Side-chain replacements in an antibody Fv designed against a deazaflavin-dependent oxidoreductase

The target, a nitroreductase-family protein from a Chloroflexota bacterium, has the sequence: MDEIGLSLAGDGRVALLTTSGSRTGQPRTTAVGFVEEPDGSILVAATDPEAAWARNLDADPACEVEIGGRRFEATADRLGSVDHARAVHELILRYGTPSEGLGRGPSFRLEPIGEND

The starting Fv is: VH: EVQLQESGPSLVKPSQTLSLTCSVTGDSVIRESWSWIRKFPGNKLEYMGYISVFGGTDYHPSLKSRISITRDTSKNQYYLQLNSVTTEDTATYYCASLLRSVWGAGTTVTVSS VL: DIVLTQSPATLSVTPGDSVSLSCRASQSVKSYLHWYQQKSHESPRLLIKYASIRESGIPSRFSGSGSGTDFTLSINSVETEDFGMYFCQQSLALPLTFGGGTKLEIK

Co-folded model of the target and the binder:
Amino acid sequence: MDEIGLSLAGDGRVALLTTSGSRTGQPRTTAVGFVEEPDGSILVAATDPEAAWARNLDADPACEVEIGGRRFEATADRLGSVDHARAVHELILRYGTPSEGLGRGPSFRLEPIGEND
Amino acid sequence: EVQLQESGPSLVKPSQTLSLTCSVTGDSVIRESWSWIRKFPGNKLEYMGYISVFGGTDYHPSLKSRISITRDTSKNQYYLQLNSVTTEDTATYYCASLLRSVWGAGTTVTVSS
Amino acid sequence: DIVLTQSPATLSVTPGDSVSLSCRASQSVKSYLHWYQQKSHESPRLLIKYASIRESGIPSRFSGSGSGTDFTLSINSVETEDFGMYFCQQSLALPLTFGGGTKLEIK
Repeated sequence: MDEIGLSLAGDGRVALLTTSGSRTGQPRTTAVGFVEEPDGSILVAATDPEAAWARNLDADPACEVEIGGRRFEATADRLGSVDHARAVHELILRYGTPSEGLGRGPSFRLEPIGEND
Repeated sequence: EVQLQESGPSLVKPSQTLSLTCSVTGDSVIRESWSWIRKFPGNKLEYMGYISVFGGTDYHPSLKSRISITRDTSKNQYYLQLNSVTTEDTATYYCASLLRSVWGAGTTVTVSS
Repeated sequence: DIVLTQSPATLSVTPGDSVSLSCRASQSVKSYLHWYQQKSHESPRLLIKYASIRESGIPSRFSGSGSGTDFTLSINSVETEDFGMYFCQQSLALPLTFGGGTKLEIK
């Protein structure tokens, strides 16, 4: 995890996503852009179809999310095509710079787990 | 619970610069993208541009040569600057977050001699 | 720029009538078409997002349909609070654009 990603996550501009490595079982943390849903879940998308964090979530949907000092456990669900297109479009609007790969990689809904969603 | 409030002059002379402020409460100005939208007499809406979470801007092509959108994290505000105004810039100006569907109440600016 | 053409420009109805408002895009916007209501002296309010998804808190008498270039906002049994301006807005391409509006007024 680089210093720029940690700074942006500390500001609440991106999320720190921690997944379990699909081959190693070791935690892997990466900074990802997000869009927040009214129910408190977040939408994320990979720019690369082979992104390690996306493969990790496919293998084990349990993850941890940190946004601006808020930290919570979540479970990931792959988005269907309609919600994927919406998530990608909202990510582009939120962050401003179109990512040529963003719509090509998988996307997920991260739903908080715990006392109460 | 995010709230937006526009402020600025209600009257600006032709050829001057129109400067408006949007005060943001309920969240930090760096955590969302923020837009300026105006409504002309006759009820026509125009998206003017926005500033993204990372500070990049995008402007309507017809305004690109004379518009600037900036923000100030310490004051939790973002701004519209429109140079070289004419009477055709008379409108009600709104600050908004389109992703959160939150709009300010709007401020009417008249451009007149 | 993607041009959105709304029709009719004005729609005069009696409360209880059902109406449809049209928005046509100059090129496909897929499903990235949204509907706003604006009453006098108020800011715009999002009604329908992504062509057919009703925003939270919007009455079920409002519905949206269409994709590509042709979109419809339907209001079943218009109520007195529904009178005002209605705008479509596309978000497929920058710059974001609005339609010219339809005024819904009492007959």

The site comprises target L8, D11, A85, R86, H89, E90, I92, L93, R94 and Y95 in helices, and G12, R13 and G96 in loops. The heavy-chain CDRs face the regions around target R13 and R94, and the light-chain CDRs face A85 to E90. Numbering runs sequentially along each chain and follows no antibody scheme. All structures and binding effects described here are predictions, and nothing has been measured. Each variant is made from and compared with the baseline, the best design so far.

Heavy-chain I30L/V53A with light-chain Y50Q scores far below the starting design. In the baseline, heavy-chain I30 rests against target D11 and R13, heavy-chain V53 against R13, R94 and Y95, and light-chain Y50 against R86 and E90, hydrogen bonding to the latter. The variant has no reliable pose. Lost packing is a plausible cause, but no single replacement can be blamed.

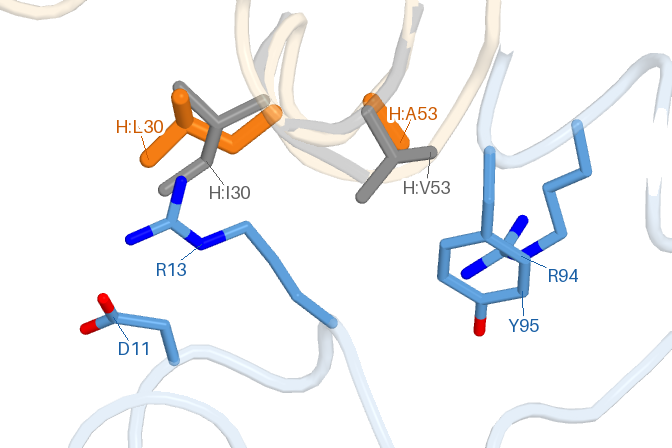
Heavy-chain V53A/I30L on the baseline pose near target D11, R13, R94 and Y95, with old side chains gray, new ones orange and target residues blue. Each close-up shows one of several predicted models, with close polar atoms joined by dashes; the description keeps to bonds found in a majority of the models.

Light-chain L92D increases predicted affinity and becomes the baseline. Both leucine and aspartate only graze target H89 from this CDR-L3 position. Nearby, light-chain Y50 gains packing with H89 and light-chain S91 adds a hydrogen bond to it, while light-chain Y32 loses its bond to the target A85 backbone. The benefit may therefore be indirect, through a better fit around the histidine.

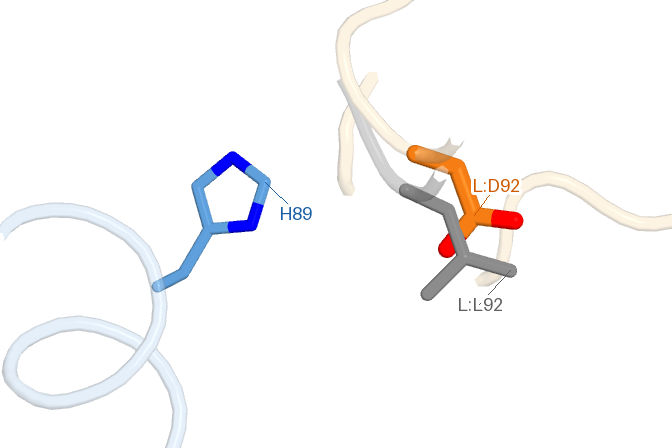
Light-chain L92D beside target H89.

With heavy-chain S33D, predicted affinity falls sharply. The CDR-H1 serine lies against target R94, and aspartate yields no dependable pose. Although an acid might seem to suit arginine, heavy-chain E32 already pairs with R94, and a second carboxylate may be costly to bury.

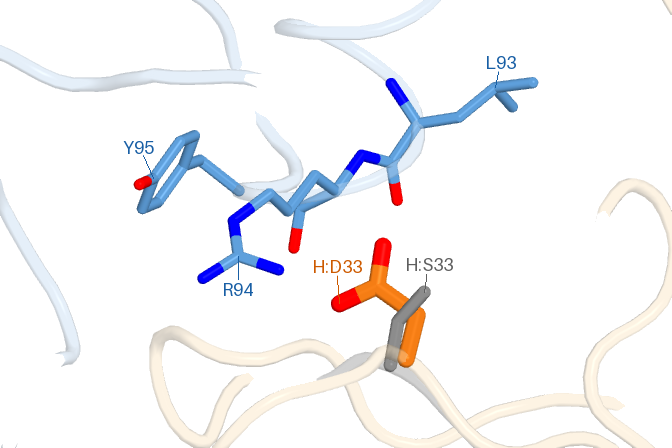
Heavy-chain S33D on the baseline pose, with target L93, R94 and Y95.

Heavy-chain R31L scores about level with the baseline and is not kept. Leucine gives up arginine's hydrogen bond to the target D11 backbone, keeps contact with G12 and adds contact with R13. Its main chain still bonds to target R94. The new packing may offset the lost bond.

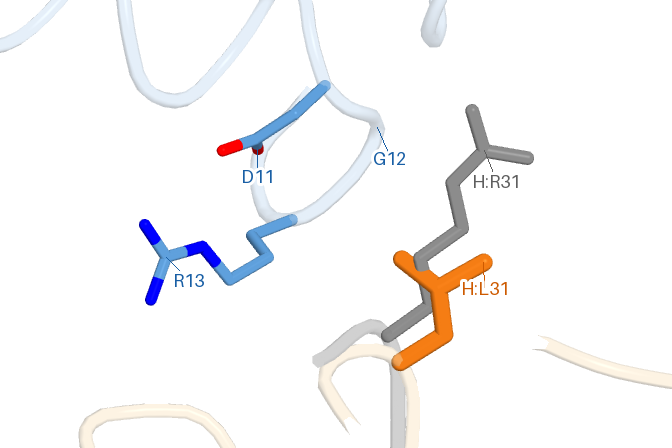
Heavy-chain R31L with target D11, G12 and R13.

The modelled interface deteriorates with heavy-chain I30M/S33P/V53L. Methionine keeps target R13 but loses D11, proline still meets R94, and leucine retains all the contacts of valine. Heavy-chain F54 also loses touch with target V14. These modest shifts suggest a poorer fit without identifying the responsible replacement.

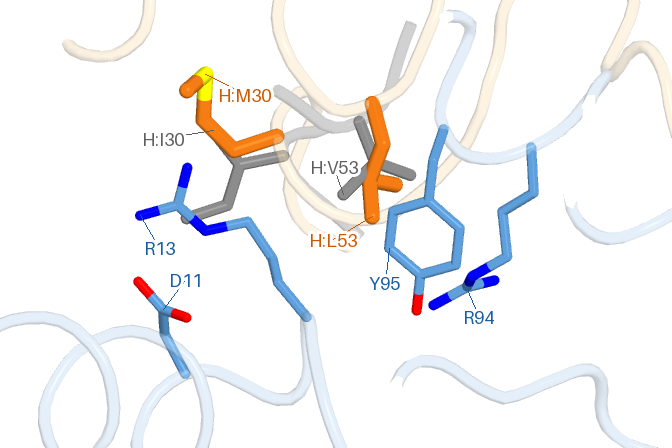
Heavy-chain V53L/I30M with target D11, R13, R94 and Y95.

Heavy-chain E32D/S52D with light-chain S52K makes the modelled interaction much weaker. Beforehand, heavy-chain E32 forms a salt bridge with target R94, heavy-chain S52 touches Y95, and light-chain S52 has no consistent contact. Afterwards, no trustworthy pose remains. The shorter acid may not reach R94, or a charge beside the Y95 ring may be unfavorable.

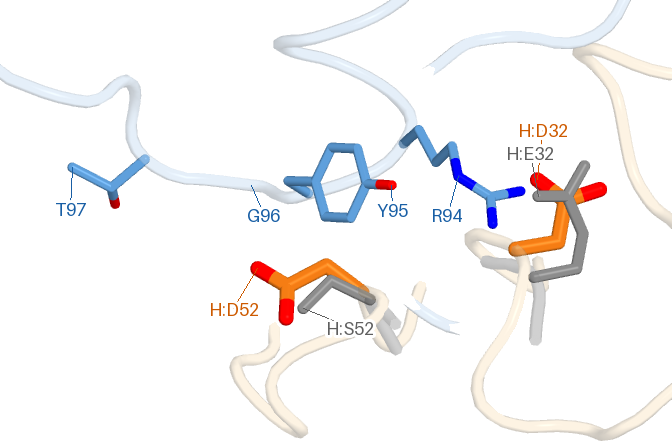
Heavy-chain S52D/E32D on the baseline pose, with target R94, Y95, G96 and T97.

Heavy-chain R31D lowers predicted affinity greatly. The main-chain bond to target R94 survives, but the contacts with D11 and G12 disappear. Since leucine is tolerated without the D11 hydrogen bond, the likelier causes are lost packing and a negative charge near target D11.

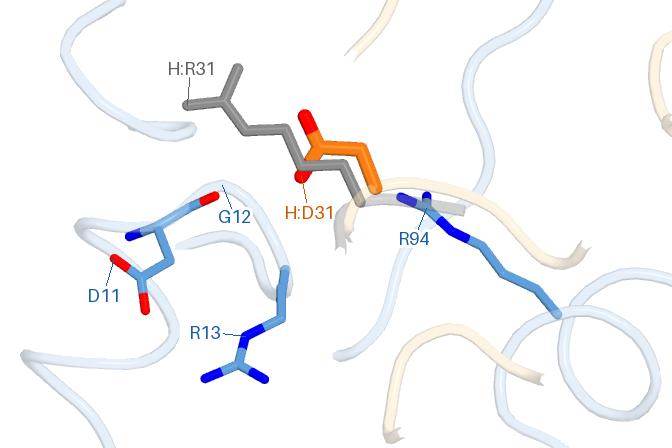
Heavy-chain R31D with target D11, G12, R13 and R94.

Heavy-chain S33G with light-chain Y32F/S91G leaves predicted affinity essentially unchanged, and the baseline stands. Heavy-chain G33 only brushes target L93 and R94. Light-chain F32 adds A85 to its H89 contact, while light-chain G91 keeps only the main-chain bond to H89, and light-chain Y50 stops packing there. Heavy-chain Y50 gains bonds to the target I92 and G96 backbones, so gains and losses may cancel.

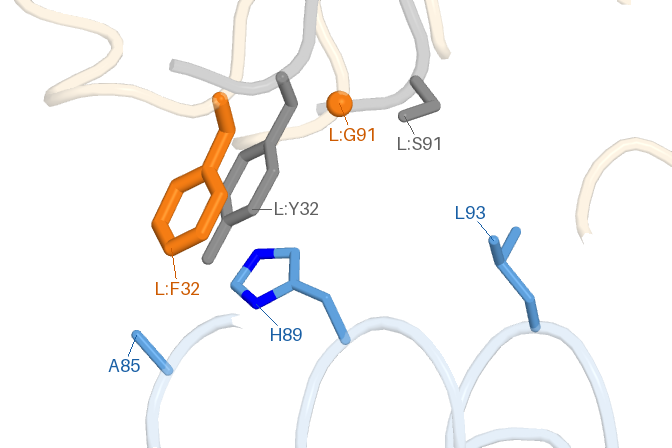
Light-chain Y32F/S91G with target A85, H89 and L93.

For light-chain Y50V, predicted affinity decreases. Tyrosine in CDR-L2 covers target R86, H89 and E90 and hydrogen bonds to E90, whereas valine touches A85, R86 and H89 and misses E90. Heavy-chain S52 also loses target Y95. New contacts, including a bond from light-chain H34 to target H89, evidently do not compensate, suggesting that the tyrosine's reach and hydroxyl matter.

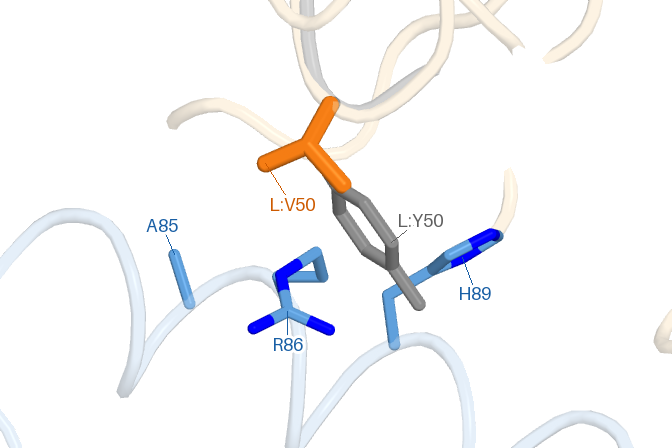
Light-chain Y50V with target A85, R86 and H89, the old binder laid onto the new pose.

Heavy-chain F54Y makes little difference to the modelled interaction and is set aside. The CDR-H2 ring still lies against target L8 and Y95 but no longer meets V14. The added hydroxyl finds no hydrogen-bond partner on the target.

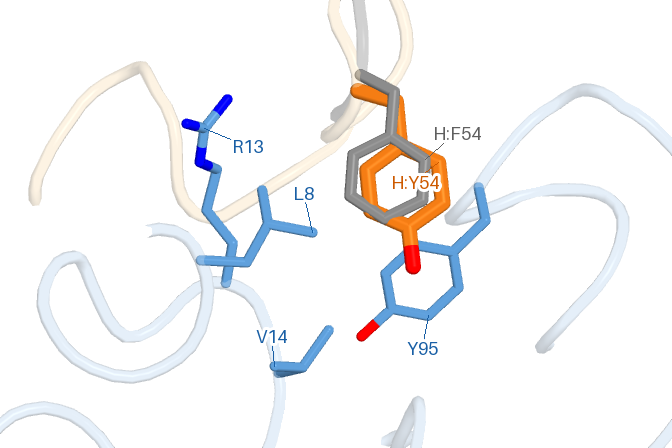
Heavy-chain F54Y with target L8, R13, V14 and Y95.

Light-chain S91G alone scores about the same as the baseline, which is retained. One hydrogen bond to target H89 goes with the serine side chain, and the main-chain bond persists. The hydroxyl thus appears dispensable.

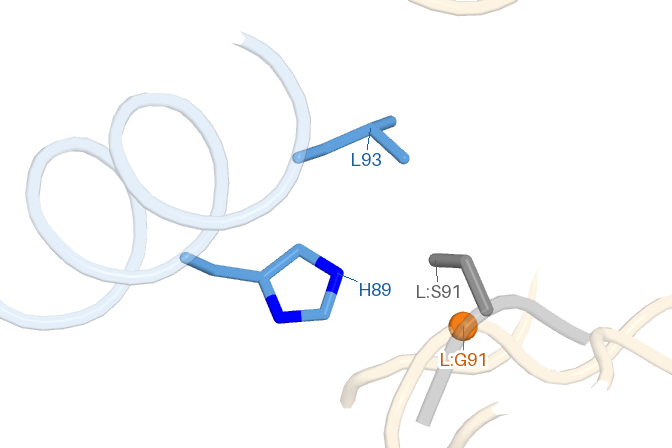
Light-chain S91G with target H89 and L93.

The modelled interface deteriorates severely with heavy-chain V53D. Valine sits among target R13, R94 and Y95 and shares a backbone-to-backbone hydrogen bond with R94; the aspartate variant cannot be placed with confidence. Despite the two arginines, this spot seems to favor nonpolar packing, probably against their aliphatic stems and the tyrosine ring.

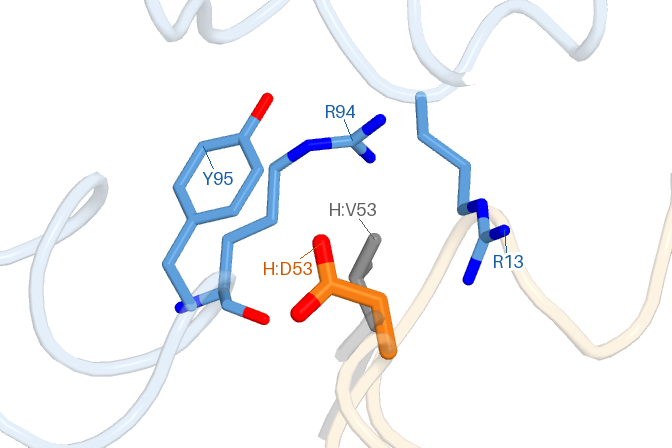
Heavy-chain V53D on the baseline pose, with target R13, R94 and Y95.

Heavy-chain R31H/F54Y/L99H scores far below the baseline. The original residues contact target D11 and G12, the patch around L8, and E90, L93 and R94, respectively, and no credible pose replaces this arrangement. Because F54Y alone is neutral, suspicion falls on the histidines, perhaps the polar ring substituted for the well-packed CDR-H3 leucine.

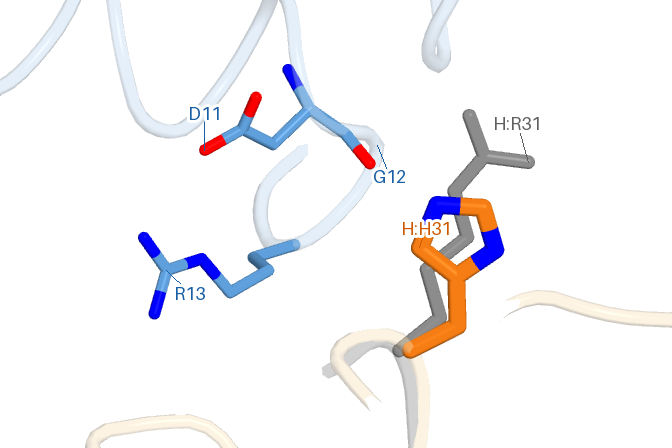
Heavy-chain R31H on the baseline pose, with target D11, G12 and R13.

Predicted affinity holds steady with heavy-chain S33N, which is not adopted. Asparagine keeps the target R94 contact, touches L93 and hydrogen bonds to its backbone, while heavy-chain Y50 gains contact with target G96. Asparagine and aspartate are similar in size, so the earlier loss with S33D probably reflects charge.

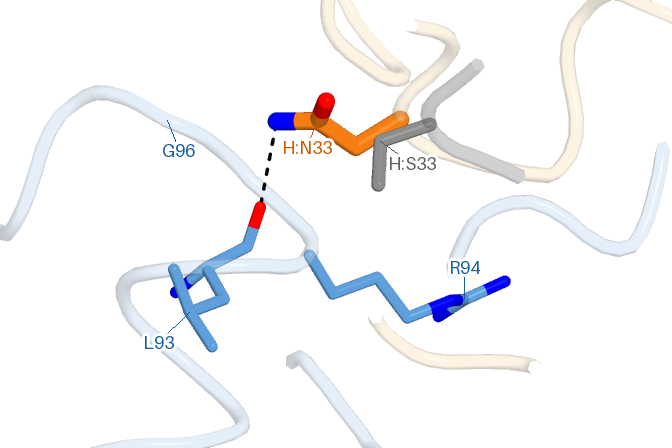
Heavy-chain S33N with target L93, R94 and G96.

Heavy-chain Y50F scores on a par with the baseline and is not carried forward. Tyrosine only skims target I92, L93 and G96, whereas phenylalanine settles against G96. Light-chain Y32 regains its bond to the target A85 backbone. This heavy-chain hydroxyl seems to contribute little.

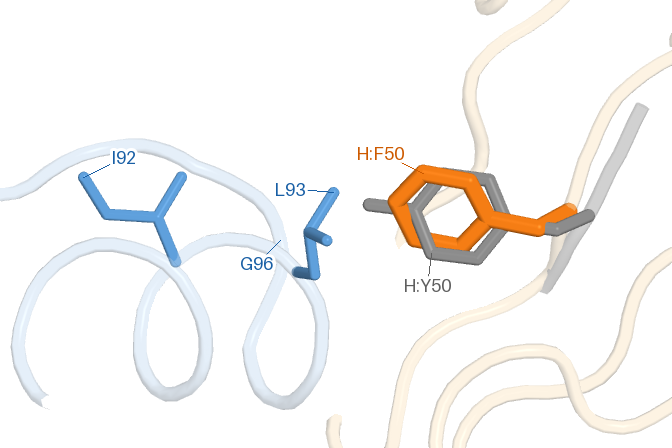
Heavy-chain Y50F with target I92, L93 and G96.

With heavy-chain S52F, predicted affinity rises, and the variant becomes the baseline. Serine touches only target Y95, but phenylalanine spans L93, R94, Y95 and G96. The ring probably fills space left open at the helix end, where glycine lets it approach the backbone closely.

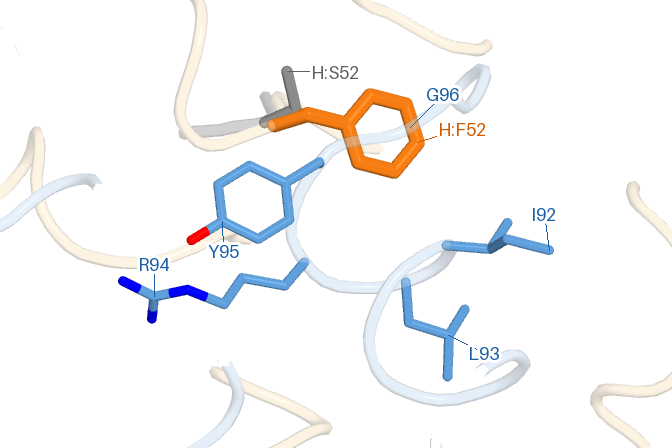
Heavy-chain S52F with target I92, L93, R94, Y95 and G96.

Heavy-chain F54L with light-chain Y32F/L94F makes the modelled interaction stronger, and all three replacements enter the baseline. Heavy-chain L54 keeps target L8 and Y95 but releases V14. Light-chain F32 still meets H89 and exchanges the A85 backbone bond, present again in the preceding baseline, for packing against A85. Light-chain F94 reaches target L93, where leucine had no lasting contact. This added hydrophobic contact is a plausible contributor, but no variant isolates it.

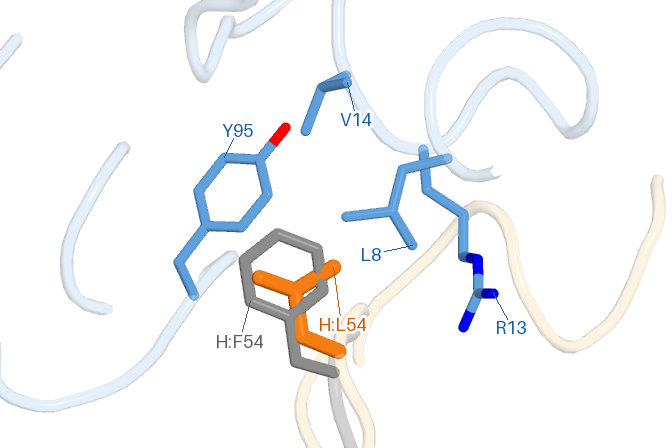
Heavy-chain F54L with target L8, R13, V14 and Y95.

Predicted affinity falls steeply for heavy-chain F52D/G56D with light-chain F32Y. The variant removes the ring covering target L93 to G96, adds an acid at a position without stable contacts, and restores a hydroxyl near A85 and H89. Its pose is unresolved. Earlier baselines accommodate light-chain Y32, so the aspartates are the likelier cause.

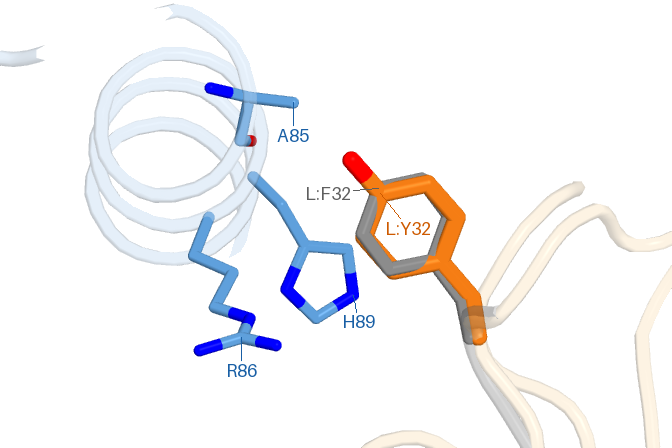
Light-chain F32Y on the baseline pose, with target A85, R86 and H89.

The best design carries heavy-chain S52F/F54L and light-chain Y32F/L92D/L94F. It scores far above the start and has a confidently predicted interface. Its sequence is: VH: EVQLQESGPSLVKPSQTLSLTCSVTGDSVIRESWSWIRKFPGNKLEYMGYIFVLGGTDYHPSLKSRISITRDTSKNQYYLQLNSVTTEDTATYYCASLLRSVWGAGTTVTVSS VL: DIVLTQSPATLSVTPGDSVSLSCRASQSVKSFLHWYQQKSHESPRLLIKYASIRESGIPSRFSGSGSGTDFTLSINSVETEDFGMYFCQQSDAFPLTFGGGTKLEIK

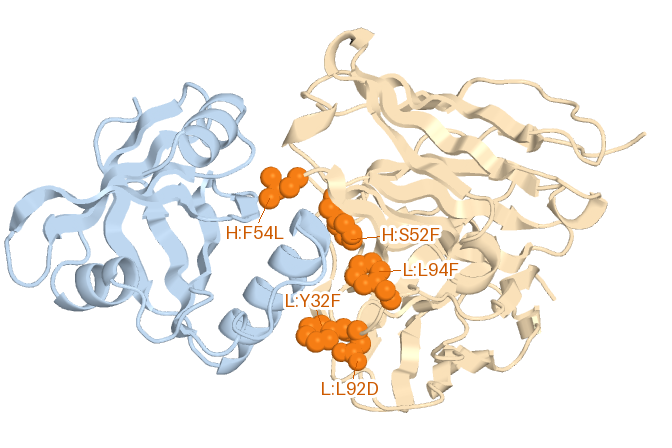
The whole final complex, with the target pale blue, the binder pale orange and side chains that differ from the start as orange spheres.

The predictions favor a binder that covers target L93 to G96 with nonpolar side chains: phenylalanine at heavy-chain 52, valine at 53 and leucine at 99, possibly helped by phenylalanine at light-chain 94. Target R94 anchors the polar contacts, through a salt bridge with heavy-chain E32 and bonds to the main chain at heavy-chain 31 and 53. Around target H89 and E90, the models prefer tyrosine at light-chain 50 and aspartate at the peripheral light-chain 92, with an aromatic ring at light-chain 32. There is latitude for arginine or leucine at heavy-chain 31, a small neutral residue at 33, and leucine or an aromatic at 54.

The predictions disfavor shrinking light-chain Y50 to valine and, above all, placing aspartate at heavy-chain 31, 33 or 53. Both combinations with aspartate at heavy-chain 52 also fare poorly. The target's arginines appear to reward close packing more than additional negative charge.